The target is the calcium/calmodulin-dependent protein kinase II association-domain-containing protein from Guillardia theta.

Target sequence: MSFGRAEEGVVKALQDILESAGNKDWEKYEKLCDKDITCFEPESVGNVAKGLAFHKYYFDLPSGPSSGIKNNVTLADLNVRILGEGNSAVACYNRLIQKLEDGSPVTVKSHESRVFEMKQGKWVCVHFHRS

Starting minibinder sequence: GSDEDLEEFLDEFEEFVKRILAREKLSPFEQRQSDFLILIFFQTVLERAIERGGDADEVFEYFVRHLRQFFPDRPEKLENVISVMRDFRDEFKQ

Backbone model:
Amino acid sequence: MSFGRAEEGVVKALQDILESAGNKDWEKYEKLCDKDITCFEPESVGNVAKGLAFHKYYFDLPSGPSSGIKNNVTLADLNVRILGEGNSAVACYNRLIQKLEDGSPVTVKSHESRVFEMKQGKWVCVHFHRS
Amino acid sequence: GSDEDLEEFLDEFEEFVKRILAREKLSPFEQRQSDFLILIFFQTVLERAIERGGDADEVFEYFVRHLRQFFPDRPEKLENVISVMRDFRDEFKQ
């Protein structure tokens, strides 16, 4: 995989988004996403979720701690395309979450695509689809 | 006027919530789906009510009151939903 400088910026923003979500760091997450972000989540049952406030729902959920053990997250088959005149991008990947359930290893997989926009020198997520 | 529109929206909301409640047990995932659908419905109704001259605070308080009446045994789970509903209301006040 060969990424140019713009693609590396998108990958960094993506990694920061996923890390901040995993750590429930709302202040960092909020800055990486557009306030009017749209998304599809399995939880939205085929409806578009409009606005960043929907994402806060997940951050406000009680942490049912995995006993303080962090899950391992891997991005497989990551593809990044820079669009237009370099101001837009699409990232597509499989998100693999490796965790323990009752002491046994389990891998949970989701398919994700995200749209990014360059705003004020930063890549900001404006849409995603998770299934 | 706006009171009649709000009552219509609340009737639709009540029917929607009753269909969710018809399910006896919800997995954690199913509970999150129900919460998301409630939030999507509220956001849609709030937008429609505001377009027709309604007040965001009145719509929010009316819906919160009815949610608590429908889910009297789930106070902690409602707080997450109500928190997001409050954010939606605040967006229209800005």

All structures here are computed models, and the binding outcomes drawn from them are predictions rather than measurements.

## Design 1: R32Q+D35L+E91D

R32Q+D35L+E91D greatly weakens predicted affinity for the target. In the starting binder, R32 on helix 2 forms a salt bridge with target E43 and lies against target Y57, to which binder D35 hydrogen-bonds. Binder E91, on helix 4, only grazes target A53. The variant cannot be placed reliably, but glutamine lacks the charge and leucine the polar group that those bonds need, which may explain the loss. The starting sequence remains the baseline.

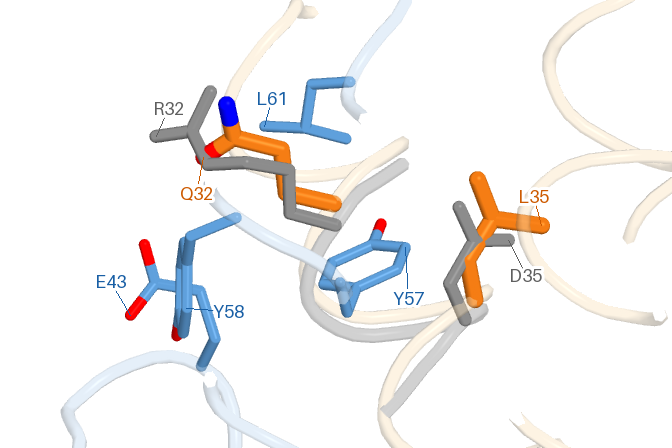
R32Q and D35L near target E43 and Y57, with old side chains in gray, new ones in orange and target residues in blue. The close-ups each come from a single predicted structure, whose polar contacts are dashed; the text follows the consensus of the predictions, so the two can differ.

## Design 2: Q33R+E47D+V84I

The Q33R+E47D+V84I variant is predicted to bind on par with the baseline. Binder R33 keeps the glutamine's contact with target V45 but not with E43, and binder I84 stays on target A53 while trading Y57 for K56. Shortening binder E47 to aspartate removes its salt bridge with target K50, which suggests that this pairing is dispensable. None of the mutations is kept.

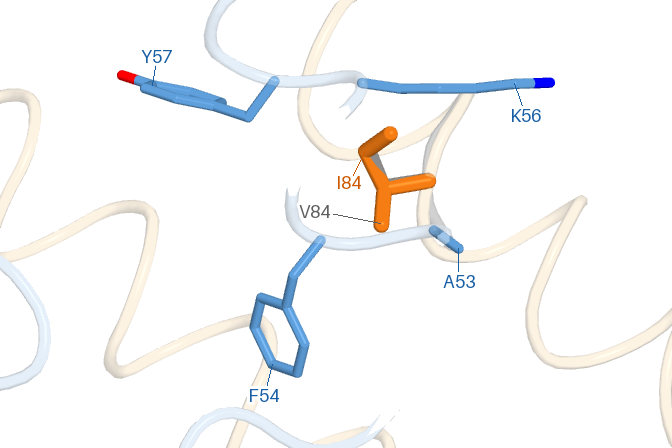
V84I beside target A53, K56 and Y57.

## Design 3: F29Y+R32Y+N80D

For F29Y+R32Y+N80D, predicted binding is much lower. In the baseline, F29 rests on target P42 and E43, and binder N80 on target Y57 and D60. No dependable model of the new complex emerges. Plausibly, a neutral tyrosine cannot replace binder R32 opposite target E43, and the new aspartate is repelled by target D60. The baseline stands.

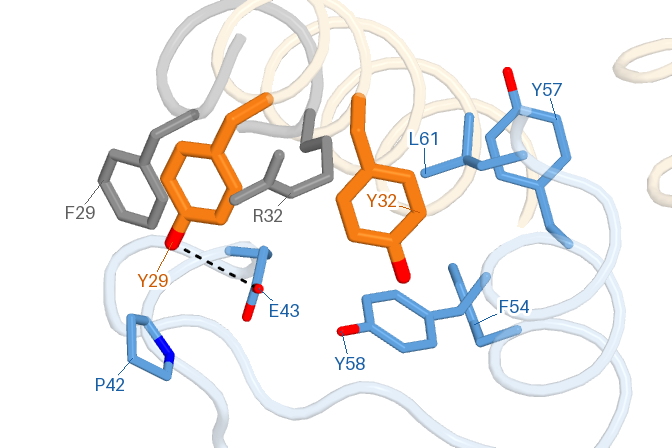
R32Y and F29Y with target P42, E43 and Y57.

## Design 4: D87M

D87M leaves the binder's predicted hold on the target tighter. On helix 4, D87 forms a salt bridge with target K56, whereas methionine packs against both K56 and target A53. Exposed salt bridges often contribute little because water competes for both charges, so a flexible nonpolar chain probably gains more by covering the alanine and the lysine's hydrocarbon stem. D87M joins the baseline.

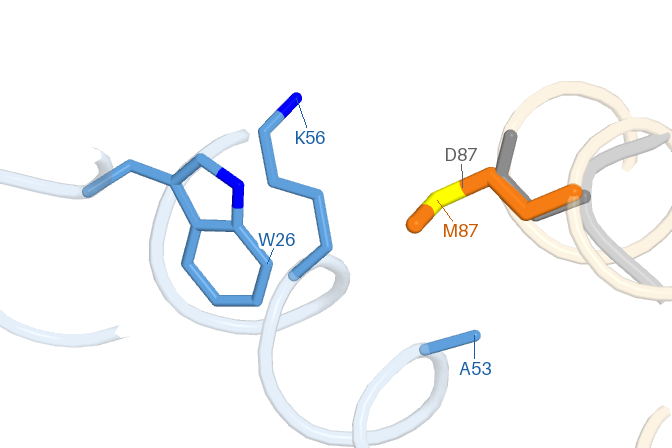
D87M among target W26, A53 and K56.

## Design 5: R32Y+L39K+I40L

R32Y+L39K+I40L sharply reduces predicted affinity. Baseline L39 and I40 both touch target F54, and I40 also meets target N47. The variant's position on the target is uncertain, so its contacts are unknown. Likely costs are a charged lysine beside a nonpolar ring and the loss of the salt bridge from binder R32 to target E43. The baseline is unchanged.

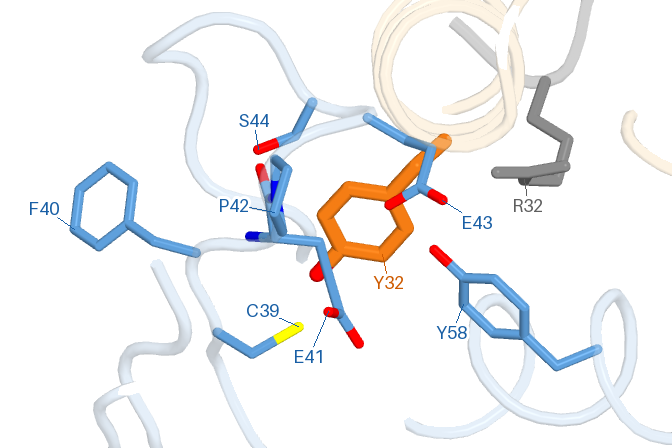
R32Y, overlaid on the earlier design's pose, near target E41, P42, E43 and Y58.

## Design 6: I40L+Q43W+E91R

The I40L+Q43W+E91R variant is expected to bind far more weakly than the baseline. Binder L40 adds contacts with target S44 and A49. Binder R91 replaces the baseline's salt bridge to target K35 with one to D36, and hydrogen-bonds to the K35 backbone. Binder W43 lies against target F54 but gives up the glutamine's hydrogen bond to the backbone of target K50. That loss may outweigh the gains, though no mutation is tested alone. All three are dropped.

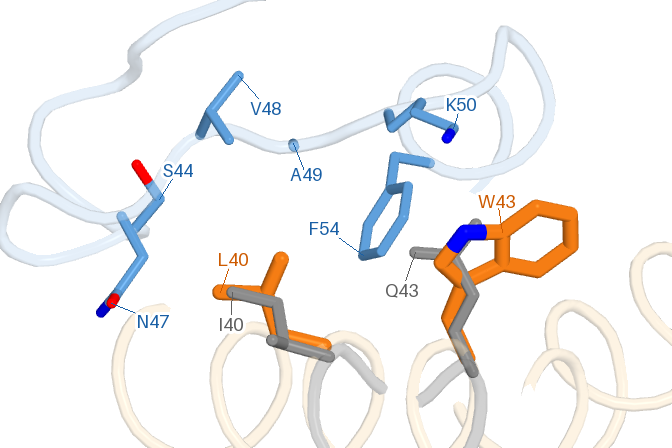
I40L and Q43W with target S44, N47, A49, K50 and F54.

## Design 7: D35M+I40V

For D35M+I40V, computed binding is lower. Binder V40 retains the contacts with target N47 and F54. Binder M35 still touches target Y57 but no longer hydrogen-bonds to it, and the surroundings shift: binder R32 and F36 stop packing against that tyrosine while L39 starts. The aspartate may therefore help organize this part of the interface. Neither mutation is carried forward.

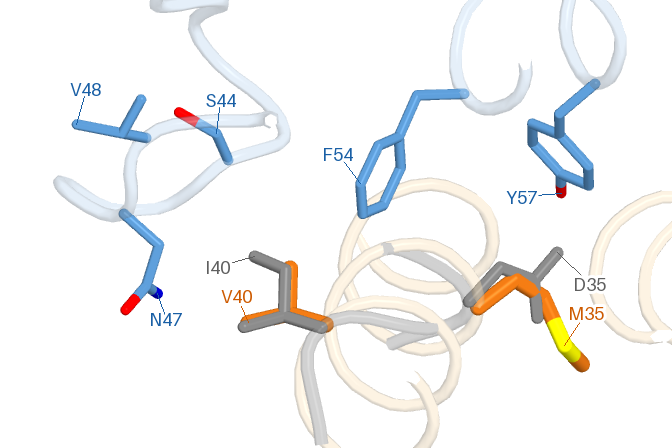
I40V and D35M near target N47, F54 and Y57.

## Design 8: L37I+Q43E+F88H

L37I+Q43E+F88H leaves the modelled hold on the target much looser. In the baseline, L37 only brushes the target, Q43 bonds to the backbone of target K50, and binder F88 covers target A53 and F54. The variant has no trustworthy bound arrangement. Histidine may be too polar for that nonpolar patch, and glutamate, unlike glutamine, has no side-chain amide to donate a hydrogen bond. The baseline stays.

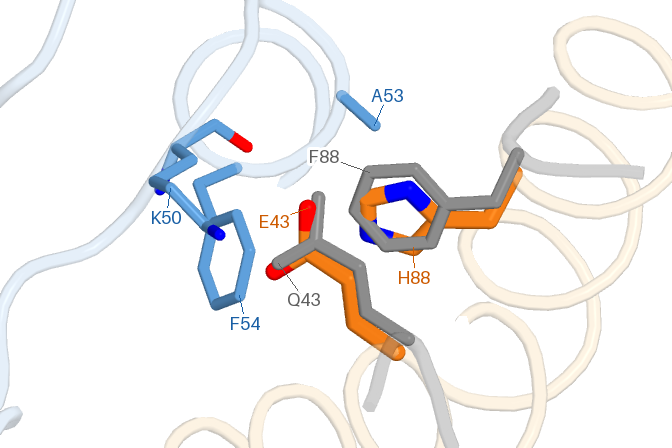
F88H and Q43E beside target K50, A53 and F54.

## Design 9: E47Y+M87Q

E47Y+M87Q weakens predicted affinity. Binder Y47 loses the salt bridge to target K50 and finds no lasting contact in its place. Binder Q87 touches target A53 but, unlike methionine, not K56. Since design 2 tolerates losing the same salt bridge, the more polar side chain at 87 is the likelier cause. The baseline keeps E47 and M87.

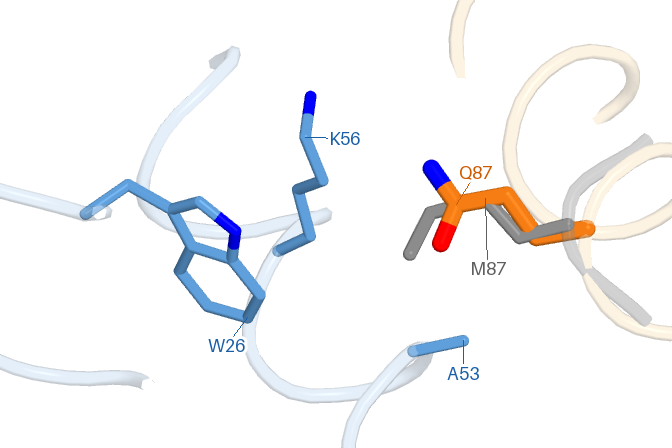
M87Q with target W26, A53 and K56.

## Design 10: R32E+E47K+E91I

Predicted binding of the R32E+E47K+E91I variant is far weaker than that of the baseline. The original residues form salt bridges with target E43, K50 and K35, respectively. Two mutations reverse a charge and the third removes one. Repulsion is a reasonable explanation, but the complex is too uncertain to show it. The mutations are discarded.

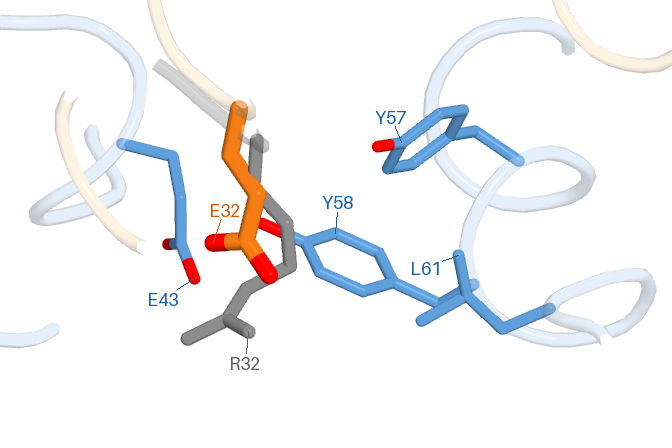
R32E, overlaid on the earlier design's pose, near target E43 and Y57.

## Design 11: F29L+R32E+E91I

For F29L+R32E+E91I, predicted binding is lower. Binder E32 still lies against target E43 and Y57, but now sets a negative charge next to E43. Binder L29 keeps the contact with target E43 and loses P42, whose backbone gains a hydrogen bond from binder Q33. Binder I91 loses touch with target K35. The adjacent like charges are the most obvious suspect, although the effects cannot be separated. The baseline stands.

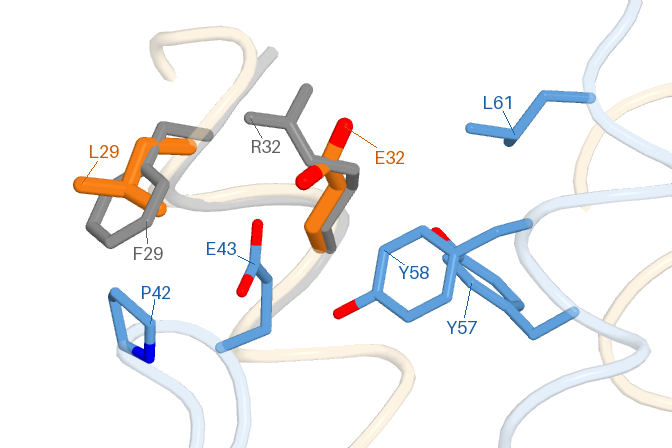
R32E and F29L beside target P42, E43 and Y57.

## Design 12: Q33I

Q33I leaves the predicted hold on the target about as it was. Isoleucine sits against target E43 and V45, just as glutamine does. This helix 2 position seems to accept either a polar or a branched nonpolar side chain, with no clear reward for added hydrophobicity. The baseline retains Q33.

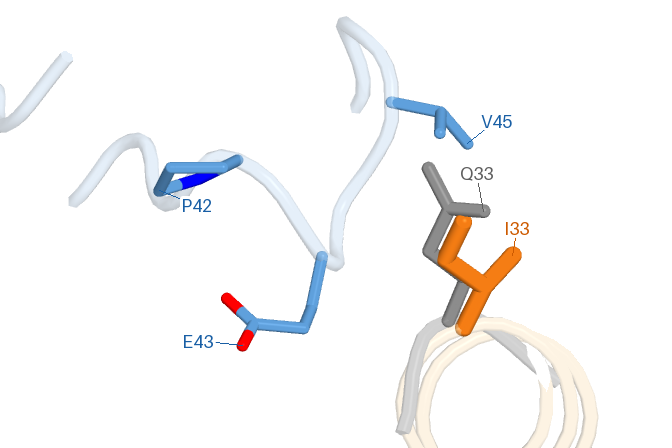
Q33I next to target P42, E43 and V45.

## Design 13: R32Y+E47Q+N80Y

R32Y+E47Q+N80Y greatly lowers predicted affinity. Both tyrosines spread over more of the target: binder Y32 adds target L61, and binder Y80 adds target L61 and P62. However, the salt bridges to target E43, K50 and K35 all disappear. The extra aromatic contact apparently does not compensate, in line with the other designs that replace binder R32. Nothing is carried forward.

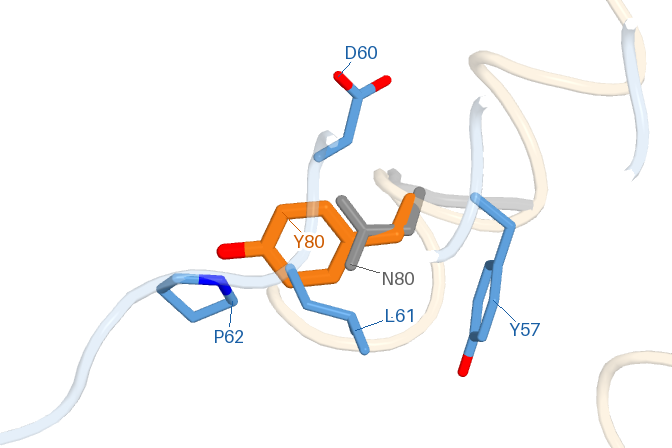
N80Y with target Y57, D60, L61 and P62.

## Design 14: K25N+L39M

The K25N+L39M variant is predicted to bind more strongly than the baseline. Where binder L39 touches only target F54, the longer, unbranched methionine reaches both F54 and Y57. Binder position 25, in a loop, makes no lasting target contact before or after, and binder E91 loses its salt bridge to target K35. Spanning the two aromatic rings probably accounts for the gain, though K25N may contribute indirectly. Both mutations enter the baseline.

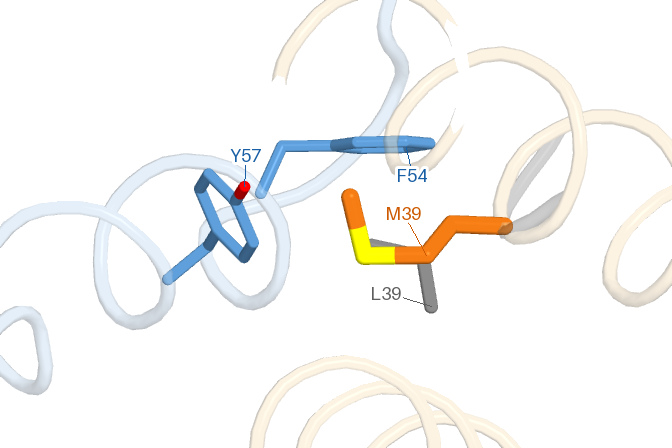
L39M beside target F54 and Y57.

## Design 15: L10V+F29L+T44G

For L10V+F29L+T44G, computed binding is higher. Binder positions 10 and 44 have no stable contact with the target in either form. As in design 11, binder L29 keeps target E43 and releases P42, while binder Q33 gains a hydrogen bond to the P42 backbone; this time binder R32 is intact. Binder Q43 also comes to rest on target F54. The smaller leucine may give Q33 room, but the gain cannot be assigned to one mutation. All three join the baseline.

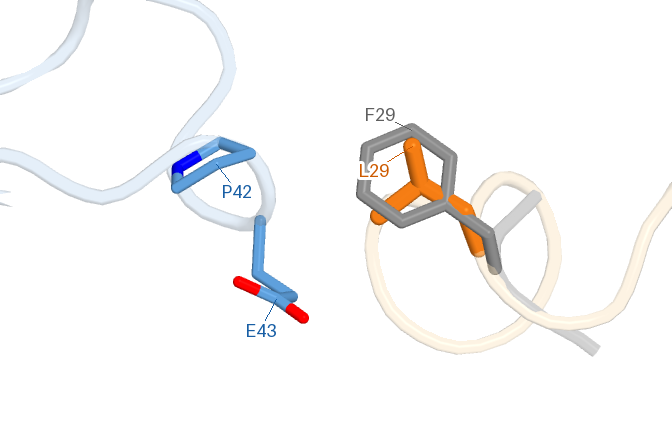
F29L near target P42 and E43.

## Design 16: E61D+V81I+F88M

E61D+V81I+F88M leaves the expected hold on the target essentially unchanged. Binder M88 covers target A53 and F54 as phenylalanine does, while binder D61 and I81 make no persistent target contact. Elsewhere, binder I40, E47 and M87 pick up target S44, K50 and W26, respectively, and binder N80 leaves target Y57 and D60. These shifts may cancel out. The baseline is retained.

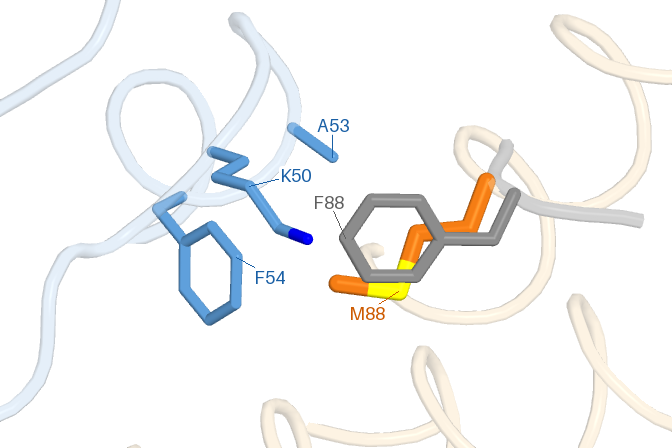
F88M with target K50, A53 and F54.

## Design 17: D35A+F88M

D35A+F88M weakens predicted affinity. Binder M88 again meets target A53 and F54. Binder A35 touches target Y57 without hydrogen-bonding to it, and binder N80 loses target D60. Because F88M is tolerated in design 16, D35A is the probable cause, consistent with the losses in designs carrying leucine or methionine at 35. Neither mutation is kept.

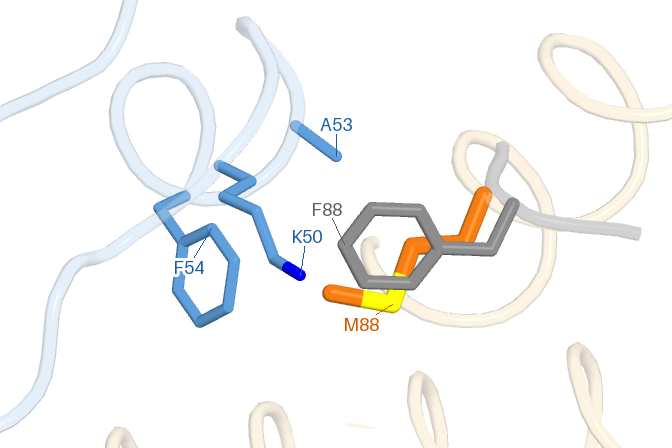
F88M beside target A53 and F54, with K50 also shown.

## Design 18: L29Y

The L29Y variant is predicted to bind more weakly than the baseline. Tyrosine keeps the contact with target E43, packs against P42 and hydrogen-bonds to its backbone, while binder Q33 loses its own bond to that backbone. Binder E47 regains its salt bridge with target K50. The contacts alone do not explain the decline, though the larger ring may compete with Q33. The baseline keeps L29.

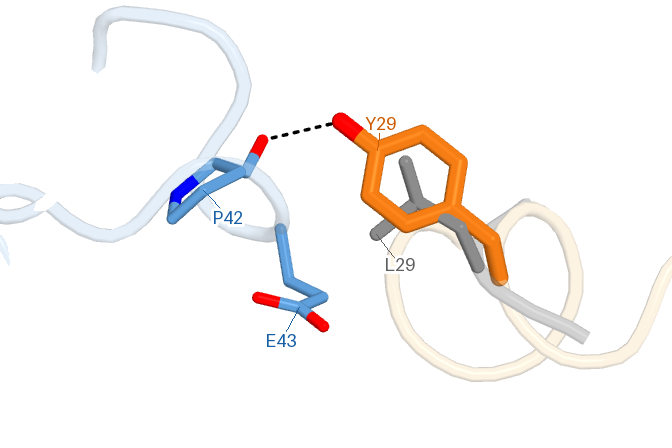
L29Y next to target P42 and E43.

## The resulting binder

The best overall is design 15, which carries L10V+K25N+F29L+L39M+T44G+D87M. It is predicted to bind far better than the starting sequence, and its interface is modelled with confidence.

Final sequence: GSDEDLEEFVDEFEEFVKRILARENLSPLEQRQSDFLIMIFFQGVLERAIERGGDADEVFEYFVRHLRQFFPDRPEKLENVISVMRMFRDEFKQ

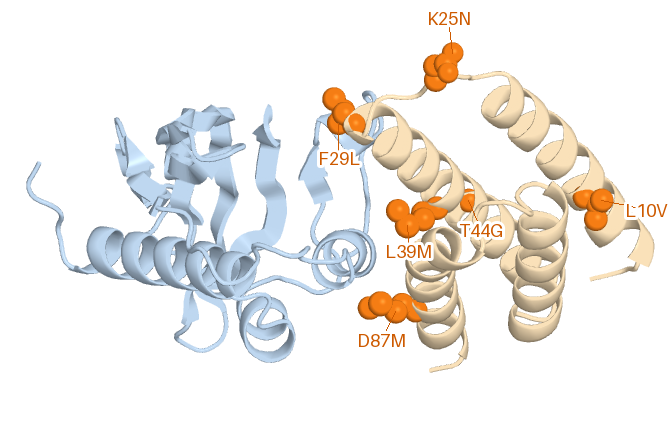
The whole final complex, with the target in pale blue, the binder in pale orange and side chains that differ from the start as orange spheres.

## What the target wants

The predictions favor nonpolar coverage of target A53, F54 and Y57 by binder helices 2 and 4. Binder F36, never mutated here, sits centrally, supported by M39, I40, V84, M87 and F88. Methionine at 87 is the only improvement shown by a lone mutation. Methionine at 39 probably helps by reaching both target rings, and position 88 appears to accept phenylalanine or methionine.

Around this core, the favored designs keep specific polar partners: binder R32 with target E43, binder D35 with target Y57, and binder Q43 with the backbone of target K50. Every design that replaces one of these is predicted to bind more weakly, although each also carries other mutations. Binder position 33 is more permissive, and the salt bridges from binder E47 and E91 seem optional. At binder position 29, leucine is favored over tyrosine.

The predictions argue against an acidic side chain facing target E43, nonpolar replacements for binder D35, and charged or polar residues at binder positions 39, 87 and 88. They also discourage trading the key polar pairings for bulky aromatics, even where the larger side chain touches more of the target.